# A nanobody against a DUF1801 domain

The starting design is a 124-residue nanobody with no reliably modelled position on its target, a DUF1801 domain-containing protein from Flavobacteriaceae. All structures and outcomes here are computed by prediction rather than measured.

Target: MKTIDGYIDEASEVTIPIISHLRVLIHKASPEITENIKWNSPSFELDGKIICSIMAFKKHVNFMFSHGKQFRDNPNLLVNIGEKFNMKGIKQITKISDLPDDKILIKYIQEAVRFSKGY

Starting nanobody: DVQLVESGGGLVHPGGSLRLSCAASGRDSNFELMGWFRQAPGKDREFVAAIKTYGGITYYADSVQGRFTISRDNDKNSVYLQMNSLKPEDTAVYYCAASYTLRIYSRVSGYKYWGRGTQVTVSS

Folding the sequences together gives this model.
Amino acid sequence: MKTIDGYIDEASEVTIPIISHLRVLIHKASPEITENIKWNSPSFELDGKIICSIMAFKKHVNFMFSHGKQFRDNPNLLVNIGEKFNMKGIKQITKISDLPDDKILIKYIQEAVRFSKGY
Amino acid sequence: DVQLVESGGGLVHPGGSLRLSCAASGRDSNFELMGWFRQAPGKDREFVAAIKTYGGITYYADSVQGRFTISRDNDKNSVYLQMNSLKPEDTAVYYCAASYTLRIYSRVSGYKYWGRGTQVTVSS
Repeated sequence: MKTIDGYIDEASEVTIPIISHLRVLIHKASPEITENIKWNSPSFELDGKIICSIMAFKKHVNFMFSHGKQFRDNPNLLVNIGEKFNMKGIKQITKISDLPDDKILIKYIQEAVRFSKGY
Repeated sequence: DVQLVESGGGLVHPGGSLRLSCAASGRDSNFELMGWFRQAPGKDREFVAAIKTYGGITYYADSVQGRFTISRDNDKNSVYLQMNSLKPEDTAVYYCAASYTLRIYSRVSGYKYWGRGTQVTVSS
């Protein structure tokens, strides 16, 4: 698979809504983000740097930032910490309600973009 | 908790125009694909047009190509169908449809979410 469209077409019925939800919010958070496939998984990049990635399995999705620096340096960004969310992303997402509210998730992505620009 | 709400249907003379709107709401309404289907009395629901959320790629049934234009406003989570040069055979209930997958864009089975429909009548 060479595109995120192709990745979604081959993903499981359980995970497709989760992948699509994340994809929409990532582009909403930063219109400049581009799509790629790296290590057979969606990669969301800015100026050649990976901002975040999606790894879909049969029954769950992991949403990962390239590093957790935006959270380590700014702990006030960590709100509503659940068992599935850590400084590197959100693991074991089995339904959209496992994700933070859209506005919060957009804010996390925007901070990851800011750190990638050297902030 | 997805809801699709169509509007803009009505009665129009042949050669006229209408613009249909479909607003998607709900936490789970971040779809990859949205489109329009129509159903005339006694007929199966048929594909009209679809648009991908990304890349601006659109699809049209042959019968509407060149007359209908589908568009999307991502800020309002809405899709629109501009229908020009309307003919009596365009008379139908028009349904908004949405899907998280891109596998099947032109068949009913490719869409999980549907609106209640809006009537379009093209008559003298």

Numbering is sequential along each chain, not an antibody scheme. Every substitution is made in the binder, starting from the current lead, the best design so far.

## The CDR1 and CDR3 loops

Step 1 makes Y100W and L102M in CDR3, where neither original residue has reliable contacts. Does this pair undermine the starting design?

Prediction: Yes, it weakens binding. The larger ring and more flexible side chain still leave the binder without a settled position, so contacts offer no explanation.

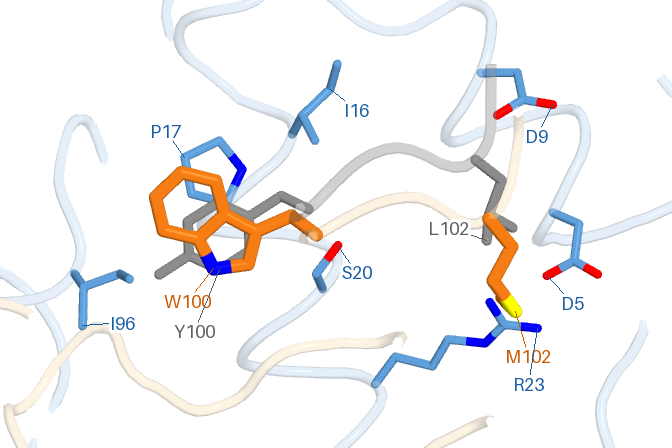
Y100W and L102M with target D5, D9, I16, P17 and S20; old side chains are gray, new ones orange and target residues blue. In every panel, a dashed line is a polar contact in that particular model; the text goes by what most predictions agree on, which may be fewer bonds.

Step 2 combines R27P in CDR1 with L102F, again at positions without known partners. Does the binder become less sticky?

Prediction: Yes, less sticky. Its placement stays uncertain, and neither substitution can be singled out.

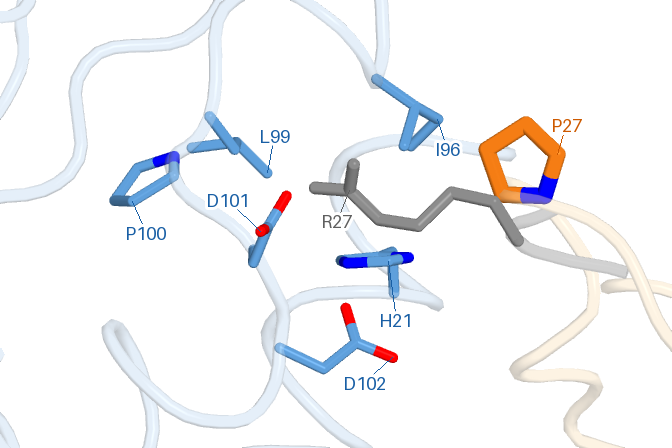
R27P with target H21, I96, P100 and D102.

Step 3 makes N30Y, replacing a small polar CDR1 residue with no established contacts. Would this variant bind better or worse?

Prediction: Better, and it becomes the current lead. The binder now has a defined position, with Y30 against target H21 and V24. The broad ring probably covers this helical surface in a way asparagine cannot.

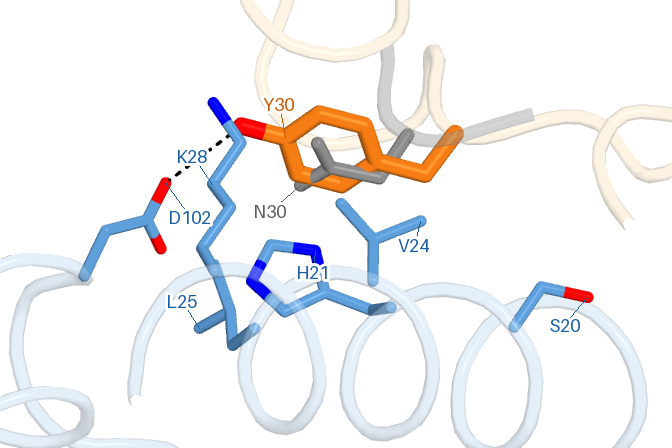
N30Y with target S20, H21, V24 and L25.

Step 4 makes Y100R, removing a ring that rests on target I16, P17 and S20. Should it be avoided?

Prediction: Not necessarily; it is about neutral, and the lead keeps Y100. Arginine misses S20 but still touches I16 and P17, perhaps because its long stem can stand in for the ring.

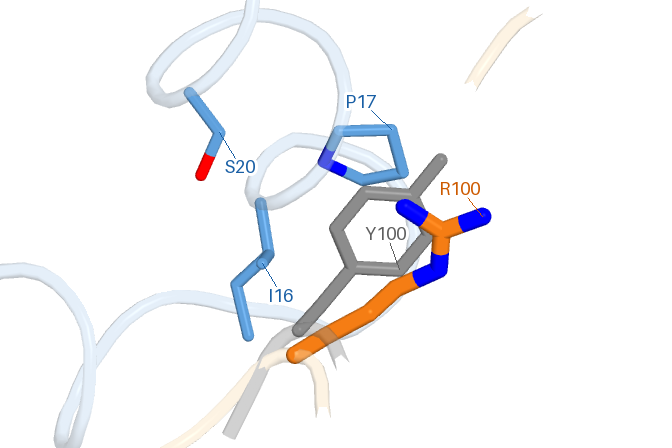
Y100R with target I16, P17 and S20.

## CDR2 and CDR1 along the target helix

Step 5 makes Y54F in CDR2, taking the hydroxyl off a ring that lies against target R23, V24 and H27. Is the variant at least as good as the current lead?

Prediction: Yes, it surpasses the lead and replaces it. F54 keeps the same partners. Binder Y30 also reaches target L25, while binder L102 loses a backbone hydrogen bond to target D9. The site may prefer a less polar ring, though the contacts do not settle this.

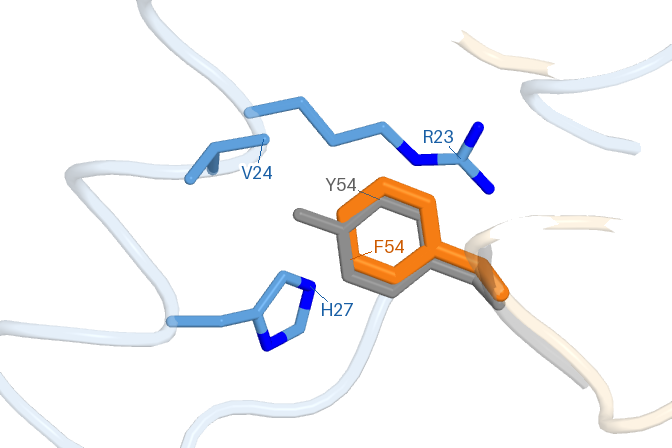
Y54F with target R23, V24 and H27.

Step 6 pairs Y30V with F54Y. Y30 covers target H21, V24 and L25, and F54 meets R23, V24 and H27. Does the pair undermine what the lead does well?

Prediction: Yes, severely. The binder loses its defined position. Since the step 3 design holds its place with Y54, that loss points to valine, which is probably too short to replace Y30.

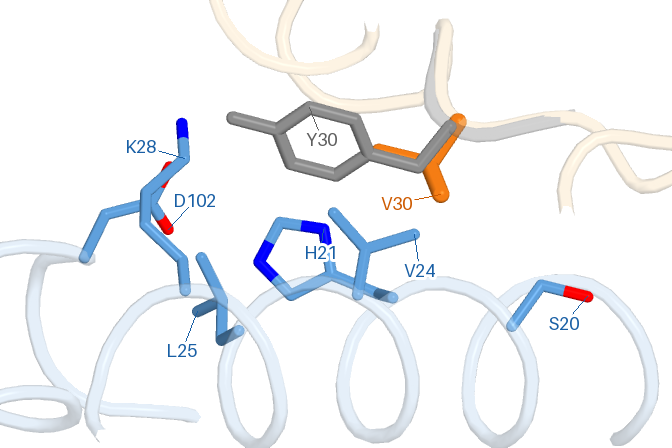
Y30V with target H21, V24 and L25.

## CDR3 near the target's N-terminus

Step 7 makes L102F alone, at a leucine that touches target D5. Does the binder become less sticky?

Prediction: No, it is about equally sticky, and the lead keeps L102. The ring finds no partner beyond D5. Binder Y100 loses target S20 and binder R103 loses a hydrogen bond to the target D9 backbone, apparently at little net cost.

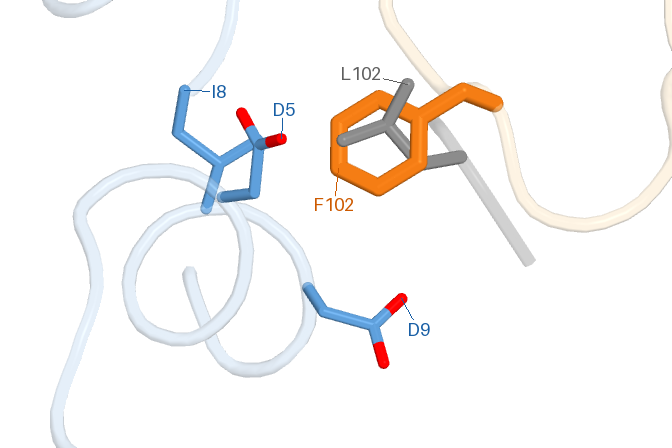
L102F with target D5, I8 and D9.

Step 8 makes L102Q, putting an amide in place of the leucine beside target D5. Would it bind better or worse than the lead?

Prediction: Worse. Q102 touches D5 and hydrogen bonds to it, but binder R27 no longer rests on target H21, nor Y100 on S20. A hydrogen bond that competes with water may not repay the loss of a nonpolar side chain.

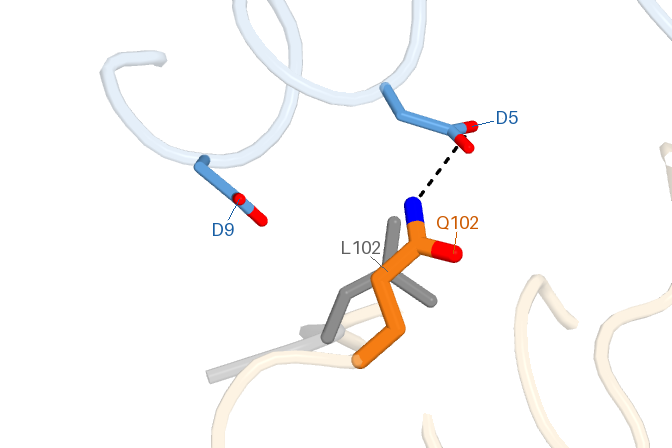
L102Q with target D5 and D9.

Step 9 makes Y100L, replacing the ring on target I16, P17 and S20 with a branched side chain. Should it be avoided?

Prediction: Yes, binding drops. Leucine reaches only P17. Since arginine keeps I16 too and is tolerated, reach seems to matter more here than hydrophobicity alone.

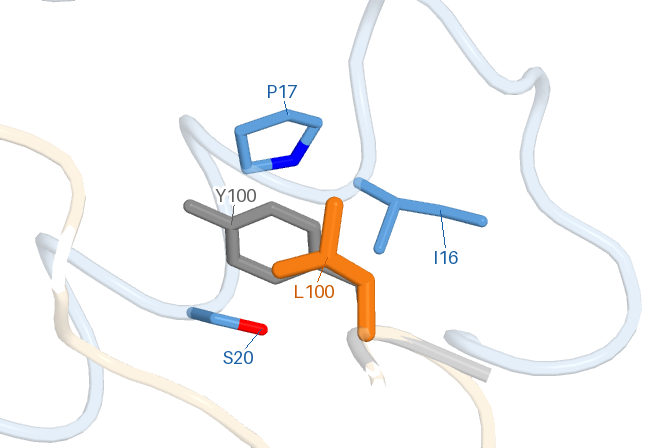
Y100L with target I16, P17 and S20.

## Contacts around target H21 and I16

Step 10 makes Y30Q, exchanging the ring on target H21, V24 and L25 for a flexible amide. Does the variant at least match the lead?

Prediction: No, it falls far short. Q30 keeps H21 and V24 but misses L25. Binder Y100 loses target S20, although L102 regains its backbone bond to D9. Glutamine probably lacks the broad, rigid face this patch favors.

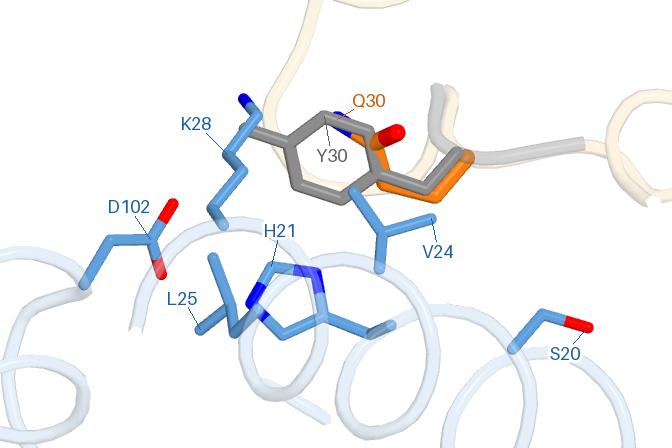
Y30Q with target H21, V24 and L25.

Step 11 combines R27L and Y100F. Binder R27 touches target H21 and I96, hydrogen bonds through its backbone to H21, bonds to the target P100 backbone and forms a salt bridge with target D102. Binder Y100 covers I16, P17 and S20. Does the pair undermine the lead?

Prediction: Yes, it weakens binding. L27 retains only I96, which binder D28 stops touching, while F100 keeps all of tyrosine's partners. The lost polar network is the likelier cause, but neither substitution is tested alone.

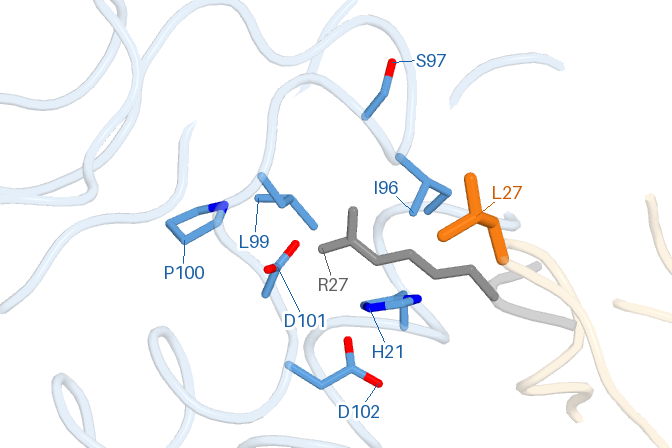
R27L with target H21, I96, P100 and D102.

Step 12 makes T53W in CDR2 and T101R in CDR3. Neither threonine has a consistent partner on the target. Does the binder become less sticky?

Prediction: No, stickier, and both substitutions enter the lead. W53 settles on target V24. R101 forms a salt bridge with target E13, hydrogen bonds to the backbones of D9 and A11, and lies against I16. Binder L102 also regains its backbone bond to D9. Both larger side chains plausibly help by spanning gaps that threonine cannot.

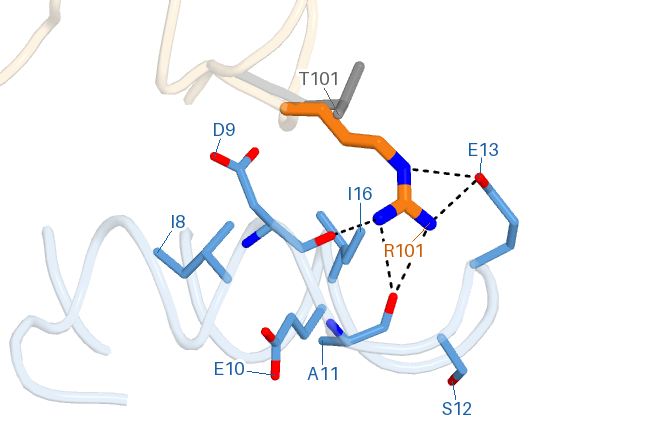
T101R with target D9, A11, E13 and I16.

Step 13 combines Y30F and R101Q. Y30 covers target H21, V24 and L25 and now hydrogen bonds to target D102; R101 engages target D9, A11, E13 and I16. Would this variant bind better or worse?

Prediction: Worse. F30 has no hydroxyl to bond with and keeps only H21 and V24. The uncharged Q101 makes no lasting contact, and binder L102 loses its bond to D9. Either substitution could account for the decline.

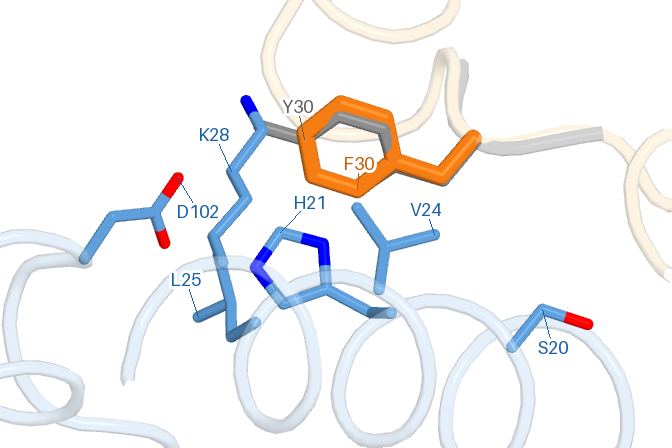
Y30F with target H21, V24, L25 and D102.

## The surface from target D5 to R23

Step 14 makes Y100A and L102R. Y100 covers target I16, P17 and S20, while L102 touches target D5 and bonds through its backbone to D9. Should this pair be avoided?

Prediction: Yes, binding drops sharply. R102 touches D5, bonds to its backbone and forms a salt bridge with D9, but A100 only grazes I16 and P17. Lost coverage may outweigh the new charge pair, though arginine could also be costly.

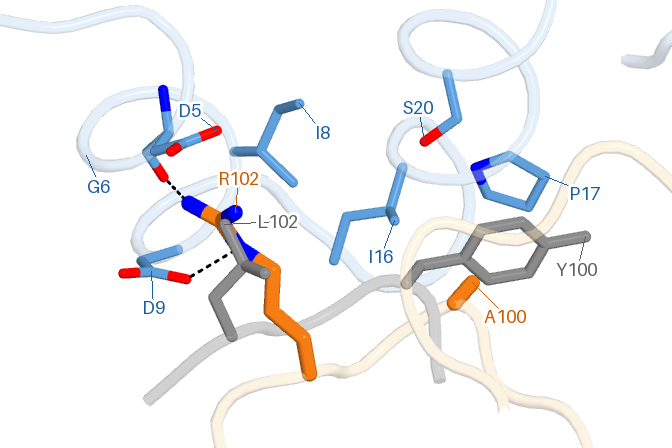
L102R and Y100A with target D5, D9, I16, P17 and S20.

Step 15 combines E32G in CDR1 with L102F. Binder E32 touches target I8 and S20, hydrogen bonds to S20 and forms a salt bridge with R23, but lies near the like-charged D5. Binder L102 contacts target D5 and D9. Is the variant at least as good as the lead?

Prediction: Yes, it surpasses the lead, and both substitutions are kept. G32 only brushes S20, while F102 spreads over D5, I8 and D9 and retains the backbone bond. Binder Y30 and framework N74 gain backbone hydrogen bonds to target S20 and K28, respectively. W53 reaches K28 too, and R27 loses a bond to the target L99 backbone.

Removing glutamate may relieve repulsion and free I8 for the ring. That would fit L102F being neutral in step 7, but E32G is never tested alone.

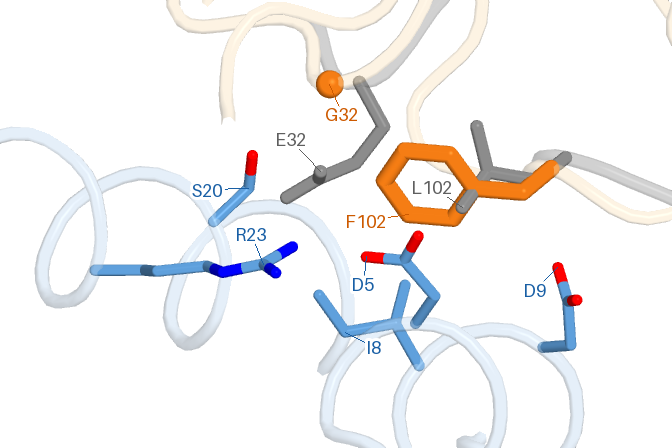
L102F and E32G with target D5, I8, D9, S20 and R23.

Step 16 makes Y100N and R101H. Y100 rests on target I16, P17 and S20, and R101 engages D9, A11, E13 and I16. Does the pair undermine the lead?

Prediction: Yes, greatly. N100 keeps only I16, and H101 makes just a hydrogen bond to E13. The new backbone bonds from Y30 and N74 disappear, as does binder R103's salt bridge with target E10, although R27 and D28 regain contact with target H21 and I96. Both shorter side chains probably lack the necessary reach.

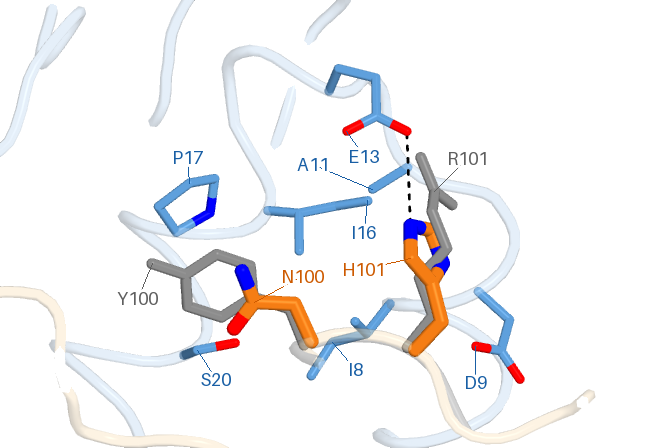
R101H and Y100N with target D9, A11, E13, I16 and P17.

## The whole interface

The best design comes from step 15 and carries N30Y, E32G, T53W, Y54F, T101R and L102F. It is predicted to bind far better than the start, with a confidently modelled interface.

Final nanobody: DVQLVESGGGLVHPGGSLRLSCAASGRDSYFGLMGWFRQAPGKDREFVAAIKWFGGITYYADSVQGRFTISRDNDKNSVYLQMNSLKPEDTAVYYCAASYRFRIYSRVSGYKYWGRGTQVTVSS

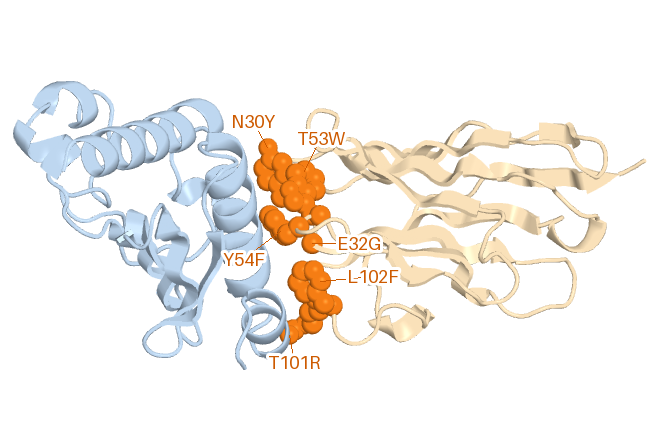
The final complex, with the target pale blue, the binder pale orange and side chains that differ from the start as orange spheres.

The predictions favor aromatic rings around target V24: binder Y30 above all, over H21 and L25 and bonded to target D102, with W53 and F54 alongside. Binder position 100 appears to need enough reach to cover target I16 and P17, as tyrosine and arginine do. F102 over target D5, I8 and D9 is favored in combination with G32.

Positive side chains meet the target's acids in the model, with binder R27 at target D102, K52 at D5, R101 at E13 and R103 at E10, although K52 and R103 are never varied.

The predictions argue against valine, asparagine or glutamine at binder position 30, leucine or smaller residues at 100, and glutamine at 102. Less directly, they discourage giving up R27 or R101, or placing an acid at binder position 32, close to target D5.